Minibinder design against a bacterial TraI domain-containing protein

Target sequence: DFERKWLSVLETCADWYSSMPLRPEQHPEPGGAFRATVETVYYALRLSGGQKFGADQPSERRRKLEPQYLYAVFLAACCTWLDEPFRHFQFYRLRDQAEWSPAAHGAFSAWLEGGEYRVQRREAPLPIERMRTALLARSILGNTRLELLES

Starting binder sequence: MKIYASKDIVNGGGDEDDLDDDFPEDFDQYIVIPYKGKAYYVIVETDDDEELKKILEEFKEKIKK

Co-folded model of the target and the binder:
Amino acid sequence: DFERKWLSVLETCADWYSSMPLRPEQHPEPGGAFRATVETVYYALRLSGGQKFGADQPSERRRKLEPQYLYAVFLAACCTWLDEPFRHFQFYRLRDQAEWSPAAHGAFSAWLEGGEYRVQRREAPLPIERMRTALLARSILGNTRLELLES
Amino acid sequence: MKIYASKDIVNGGGDEDDLDDDFPEDFDQYIVIPYKGKAYYVIVETDDDEELKKILEEFKEKIKK
Repeated sequence: DFERKWLSVLETCADWYSSMPLRPEQHPEPGGAFRATVETVYYALRLSGGQKFGADQPSERRRKLEPQYLYAVFLAACCTWLDEPFRHFQFYRLRDQAEWSPAAHGAFSAWLEGGEYRVQRREAPLPIERMRTALLARSILGNTRLELLES
Repeated sequence: MKIYASKDIVNGGGDEDDLDDDFPEDFDQYIVIPYKGKAYYVIVETDDDEELKKILEEFKEKIKK
């Protein structure tokens, strides 16, 4: 069902990205990270809709494989930017000046609990860490959905 | 110091209620104050924590009325 498979992932991503900006050079405004994610999903699915999968296979097999591929594309697109706001910005909860760390605190919105916060641009972005991105993708998608991307 | 409050933010609202198009993209920092279904984005240029606290408290009193 569309609502269970697709909308629930988008809702989880929306919660993760929260009102965070993405990065200085692209969608630096509040809410930019989720906005960028929606754009990435749109273009990724649009591009995939023009591709022919299993062109050397019977059309019945193509019909069964295409929906699974599109869903994998959707999942990958949803996870494109998971670590990017943290790489470029620091987030401080104002009530106690604690700094948000995804590894220590999990989802920003849950850790923040609706409080006031400060966003600070880092002087230099943190290095890209593929393991950190993979761990975030696992937490967002769960093992079942993640296996679709690894295949 | 500059203060940019979202003028059209409504909790659970439509796209045109998000942010003013004039929100600076070259900020160093900003503060987010959730209040009554809205989010106020305050761009701060001071490094003085005590001045910042005074300004934010004055701002919060203003939005209560």

All structures and outcomes described here are computed predictions, not experimental measurements.

1. The E25M/I31V substitutions are predicted to be about neutral for affinity, so the starting design remains the parent. In the binder's loop, methionine rests against target P28 as glutamate did. In its first strand, the shorter valine still meets target R118 but no longer reaches target L94, a loss that seems tolerable in this pairing.

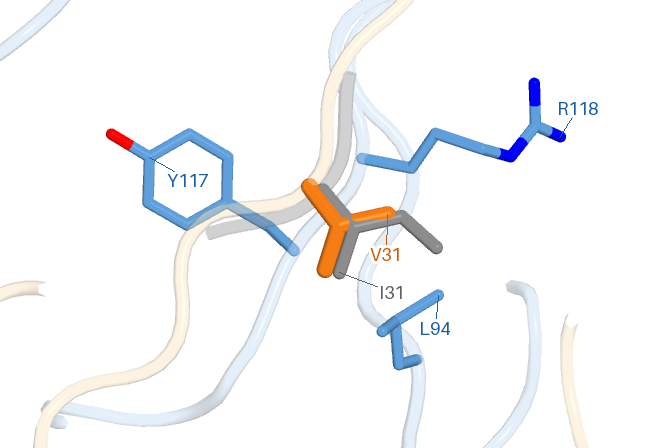
I31V near target L94, Y117 and R118, with the old side chain gray, the new one orange and target residues blue. Throughout, dashed lines are the polar contacts of just the one model drawn; only those that persist from model to model count as bonds in the text.

2. The F27D variant is dropped, with far weaker predicted binding. The parent's loop residue F27 lies against target P28 and F89, and the variant cannot be placed reliably on the target. A small, charged aspartate is probably a poor substitute for a ring on this nonpolar patch.

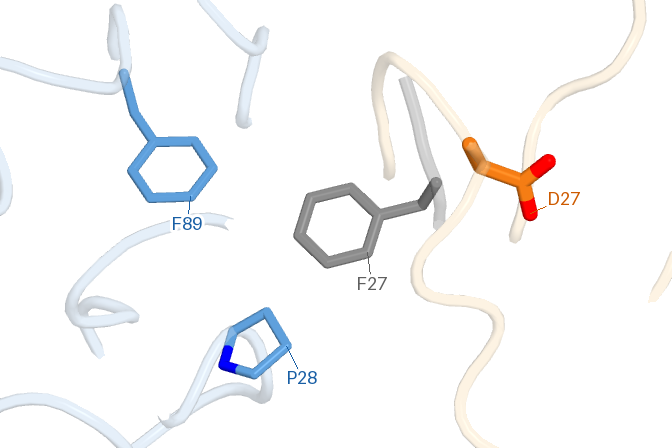
F27D beside target P28 and F89.

3. Per the model, E25W probably impairs recognition of the target and is set aside. Tryptophan still touches target P28, but the binder shifts: its F23 leaves target P30, and its F27 leaves target P28 and F89. Since methionine was accepted here, bulk is a likelier problem than the lost charge.

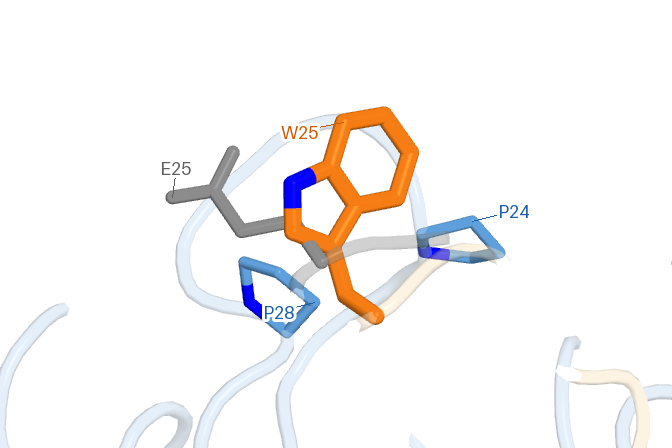
E25W near target P24 and P28.

4. The Y30I mutation severely compromises predicted affinity and is discarded. In the parent's first strand, Y30 covers target P30 and V119 while its backbone hydrogen-bonds to that of V119. The variant has no dependable bound structure. Isoleucine generally suits strands, which suggests that what is missing is the reach and flat face of the ring.

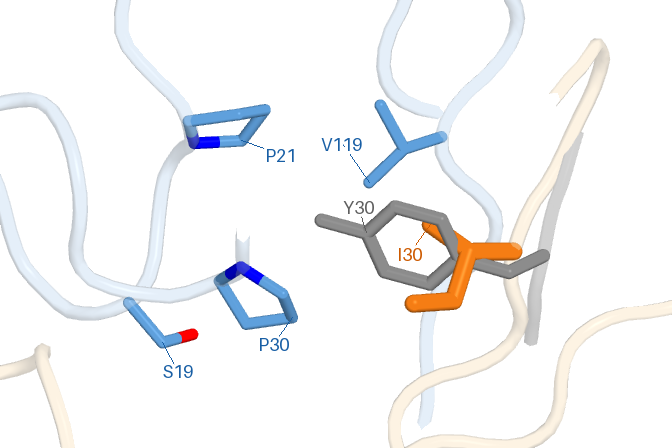
Y30I among target S19, P21, P30 and V119.

5. For F23V, the call is that predicted binding is sharply down, and the parent stays. The binder's loop residue F23 sits against target P30, whereas the valine variant finds no convincing placement. Aromatic rings stack well on proline, and valine may be too short to replace that contact.

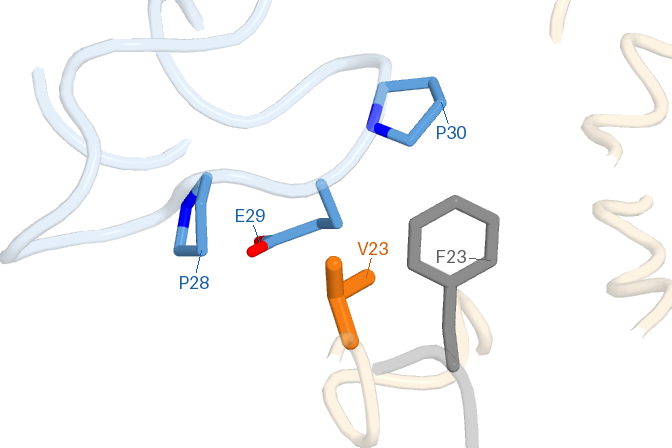
F23V near target P28, E29 and P30.

6. I9P/V10N leaves the design a stronger binder in the prediction, and it becomes the parent. Neither loop position had a persistent target contact; now P9 just grazes target F34, and N10 still has none. The binder shifts, moving its F23 from target P30 to P28 and its E25 off P28. Binder F27 gains target P24, and binder Y30 hydrogen-bonds to the backbone of target P28. A reshaped loop could be responsible, but neither mutation can be credited alone.

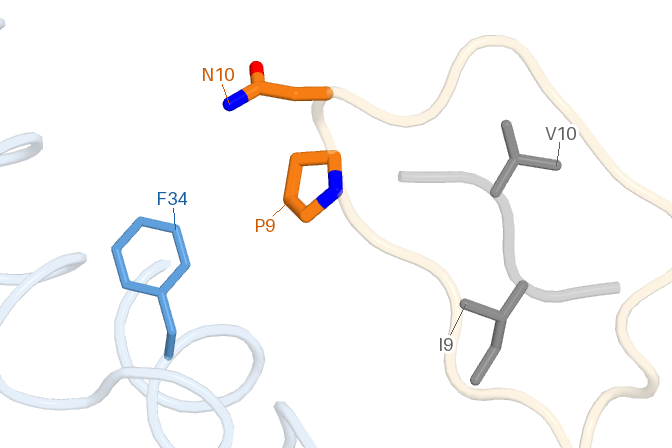
I9P/V10N near target F34, with the old binder overlaid on the new pose.

7. The Y41F substitution reduces predicted affinity and is not kept. This residue in the binder's second strand lies against target P30 with either ring. The only chemical difference is the hydroxyl, so that group appears useful, although the contacts here do not show why.

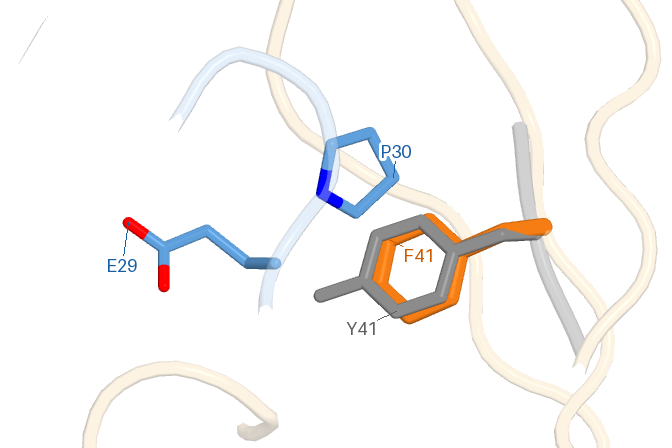
Y41F beside target E29 and P30.

8. The D49P variant is predicted to bind better and takes over as the parent. Aspartate in the binder's helix had no lasting target contact, while proline nestles against target Q97. The pose changes again: binder F23 returns from target P28 and E29 to P30, binder E25 regains target P28, and binder F27 leaves target P24. The gain may come from the new contact, from proline stiffening the backbone, or from both.

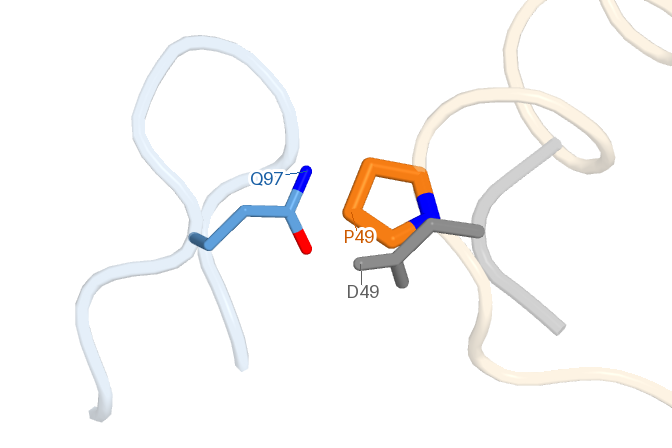
D49P beside target Q97, with the old binder overlaid on the new pose.

9. According to the model, E16L probably leaves recognition of the target intact, and the parent is unchanged. The glutamate in this binder loop made no consistent contact, whereas leucine reaches target R35 and V38. The added nonpolar contact brings no evident benefit.

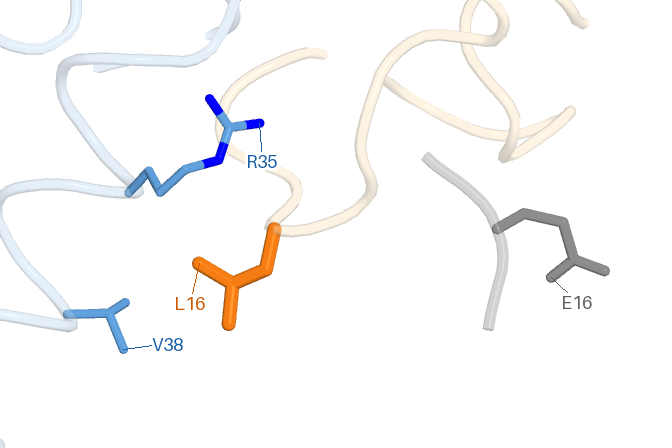
E16L near target R35 and V38, with the old binder overlaid on the new pose.

10. The Y30M/I31T mutations compromise predicted affinity and are dropped. Methionine preserves the backbone pairing with target V119, touches target P30 and V119, and adds target P21. Threonine only brushes target L94, Y117 and R118, where isoleucine sat firmly against L94 and R118. Binder F23 slips off target P30 toward P28 and E29, and binder E25 and F27 lose target P28. Either the missing ring or the smaller, more polar residue at 31 could be the cause.

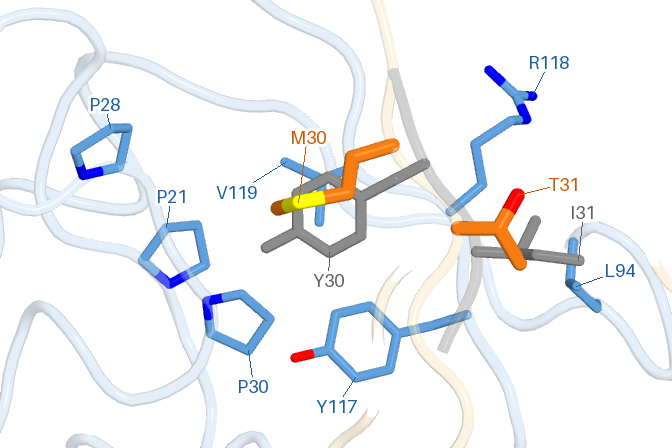
Y30M/I31T among target P21, P28, P30, L94, R118 and V119.

11. The call for E25D/F27P is that predicted binding falls steeply, so the parent stands. Binder E25 and F27 both touched target P28 and made backbone hydrogen bonds with target R121, and F27 also met target F89. Now D25 only skims P28, P27 only skims R121, and binder D28 loses a hydrogen bond to target Q120. New salt bridges, from binder D26 to target R121 and binder K60 to target E116, do not compensate. Losing the F27 ring would fit trial 2, though the shorter residue at 25 may contribute.

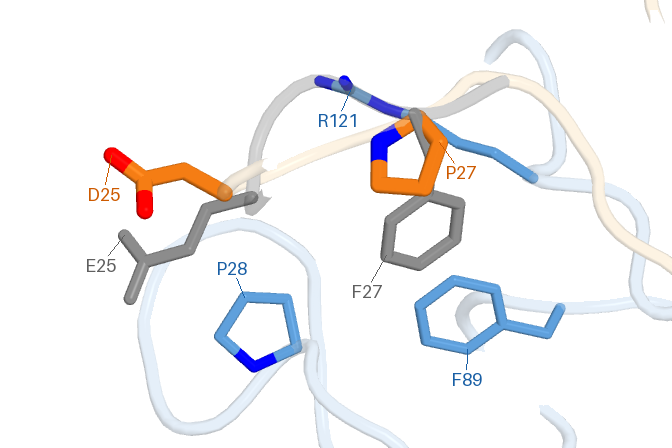
E25D/F27P near target P28, F89 and R121.

12. A39N makes the design a stronger binder by prediction and is carried forward as the parent. Alanine in the binder's second strand had no stable contact, but the longer, polar asparagine hydrogen-bonds to target S19. Binder D17 also gains hydrogen bonds to target S19 and, through backbone, to target R35, while binder F23 picks up target E29. A small polar network around S19 plausibly helps anchor the binder's loop.

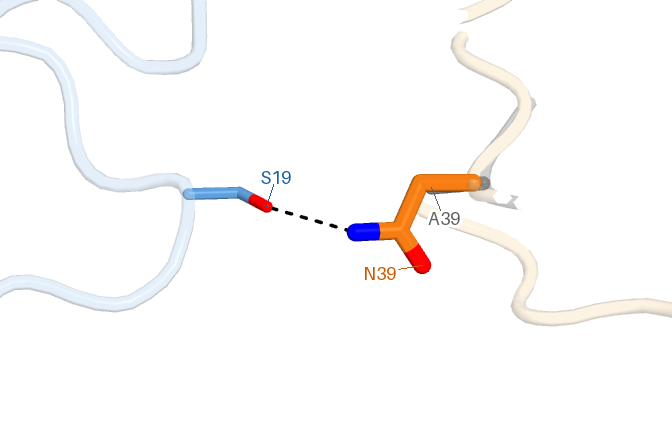
A39N beside target S19.

13. The E16W/I33H substitutions greatly reduce predicted affinity and are discarded. Tryptophan lies against target R35 and V38, where glutamate had no regular partner. Histidine, in the first strand, keeps isoleucine's contact with target E116 and adds a hydrogen bond to it. Despite these and other gains, binder D17 loses its bonds to target S19 and R35, and binder L19 leaves target P30. The bulky tryptophan may displace its loop neighbors, but the two mutations are not tested separately.

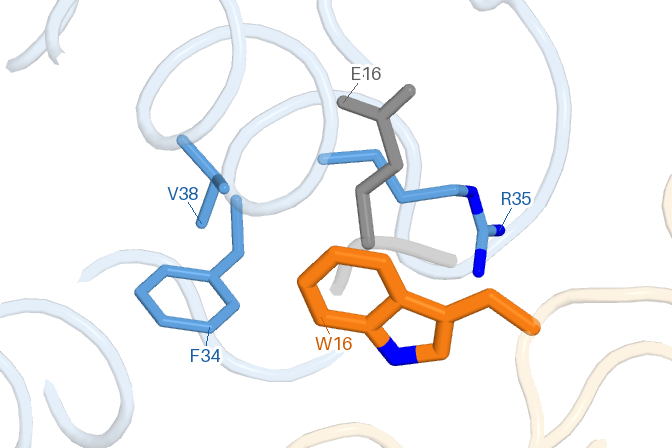
E16W near target F34, R35 and V38, with the old binder overlaid on the new pose.

14. The F23Y/Y30N variant is dropped, as it is predicted to bind far worse. In the parent, F23 touches target E29 and P30, and Y30 touches target P30 and V119; the variant yields no trustworthy complex. A small, polar residue at 30 probably leaves that surface poorly covered, although the added hydroxyl at 23 cannot be ruled out.

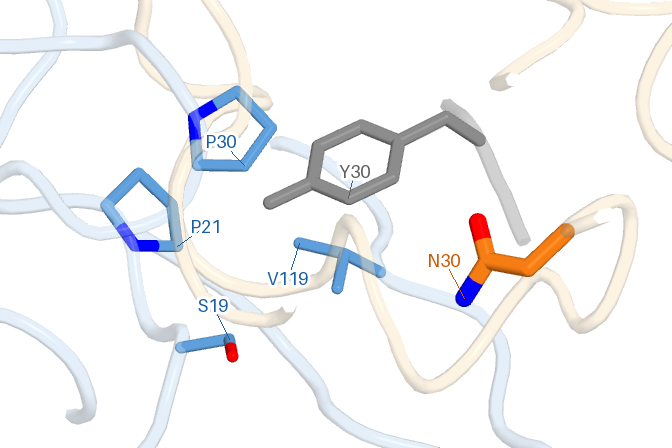
Y30N near target S19, P21, P30 and V119, with the variant overlaid on the parent's pose.

15. Per the model, Y30F probably leaves recognition about the same, and the parent is retained. Phenylalanine keeps the contacts with target P30 and V119, including the backbone pairing, and adds target P21. Binder V32 gains target S19, while binder D17 loses its hydrogen bond there. Alongside the isoleucine, methionine and asparagine variants, this suggests that position 30 needs the ring more than the hydroxyl.

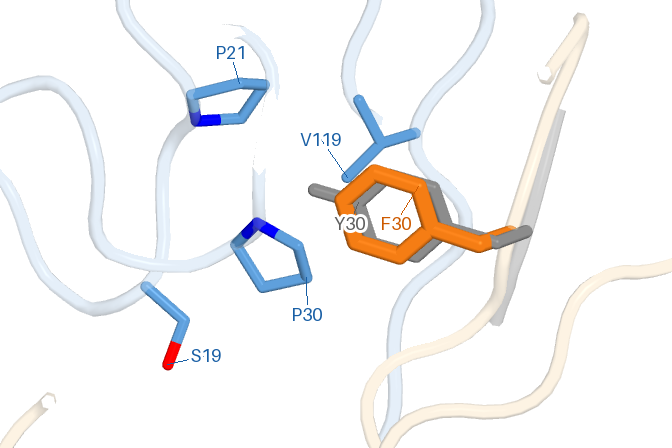
Y30F among target S19, P21, P30 and V119.

16. The Y41S mutation badly compromises predicted affinity and is not kept. In this parent, Y41 rests against target S19 and P30 and hydrogen-bonds to S19; serine retains only the P30 contact. Binder Y30 gains a bond to the backbone of target S19, but binder D17 loses its bonds to target S19 and R35, and binder D18 loses its salt bridge with R35. Taken with Y41F, this implies that both the ring and the hydroxyl it holds out matter.

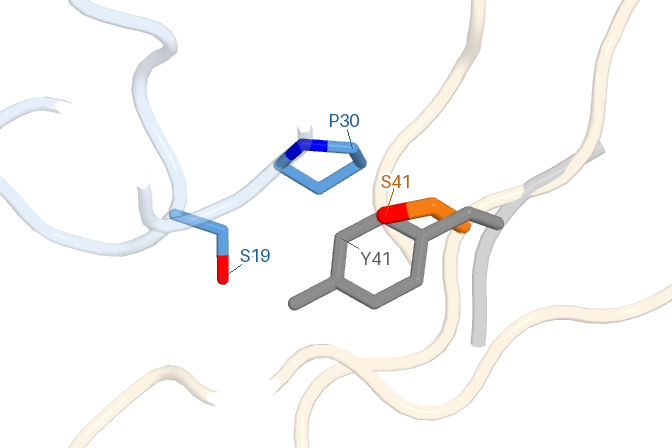
Y41S near target S19 and P30.

17. The call for A5K is that predicted binding is flat, so the parent stays. Neither alanine nor lysine at this binder loop position keeps contact with the target, which probably explains the indifference. Binder Y41 no longer lies snugly against target S19, at no apparent cost.

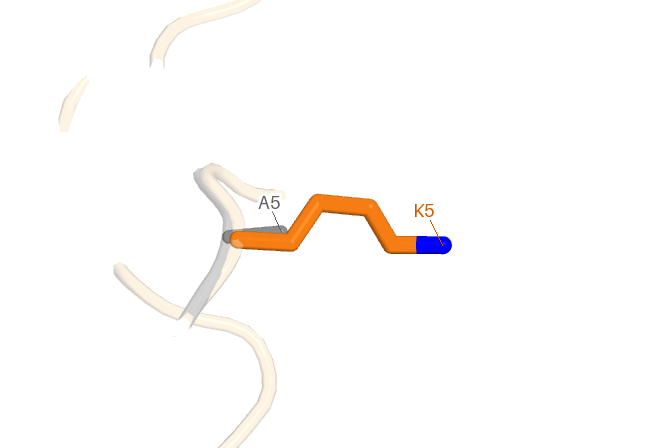
A5K, with no target residue close enough to be drawn.

The best design overall is that of trial 12. It carries I9P/V10N/A39N/D49P, has a confidently modelled interface, and is predicted to bind far better than the starting design.

Final binder sequence: MKIYASKDPNNGGGDEDDLDDDFPEDFDQYIVIPYKGKNYYVIVETDDPEELKKILEEFKEKIKK

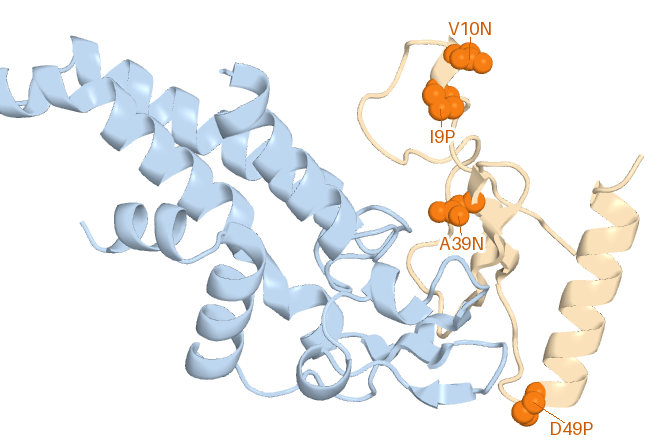
The final complex, with the target pale blue, the binder pale orange and side chains that differ from the start as orange spheres.

Against this target, the predictions favor a binder whose backbone pairs with target Y117, V119 and R121, here through binder V32, Y30 and D28, and whose aromatic rings cover the neighboring proline-rich loop. That means phenylalanine at binder 23 for target E29 and P30, phenylalanine at 27 for target P28 and F89, and tyrosine or phenylalanine at 30 for target P30 and V119. Position 41 prefers tyrosine, which can both cover target P30 and hydrogen-bond to target S19.

Around that core, the predictions favor asparagine at binder 39 for target S19, proline at 49 against target Q97, and the P9/N10 pair. Binder D17 and D18 are not mutated, but their polar links to target S19 and R35 look worth preserving. Position 31 appears to accept isoleucine or valine, and 25 glutamate or methionine.

The changes to avoid are nonaromatic residues at binder 23, 27, 30 or 41, tryptophan at 25, and the E16W/I33H combination. Added contacts at the edge of the interface bring no predicted gain when they come at the expense of the ring contacts or the network around target S19.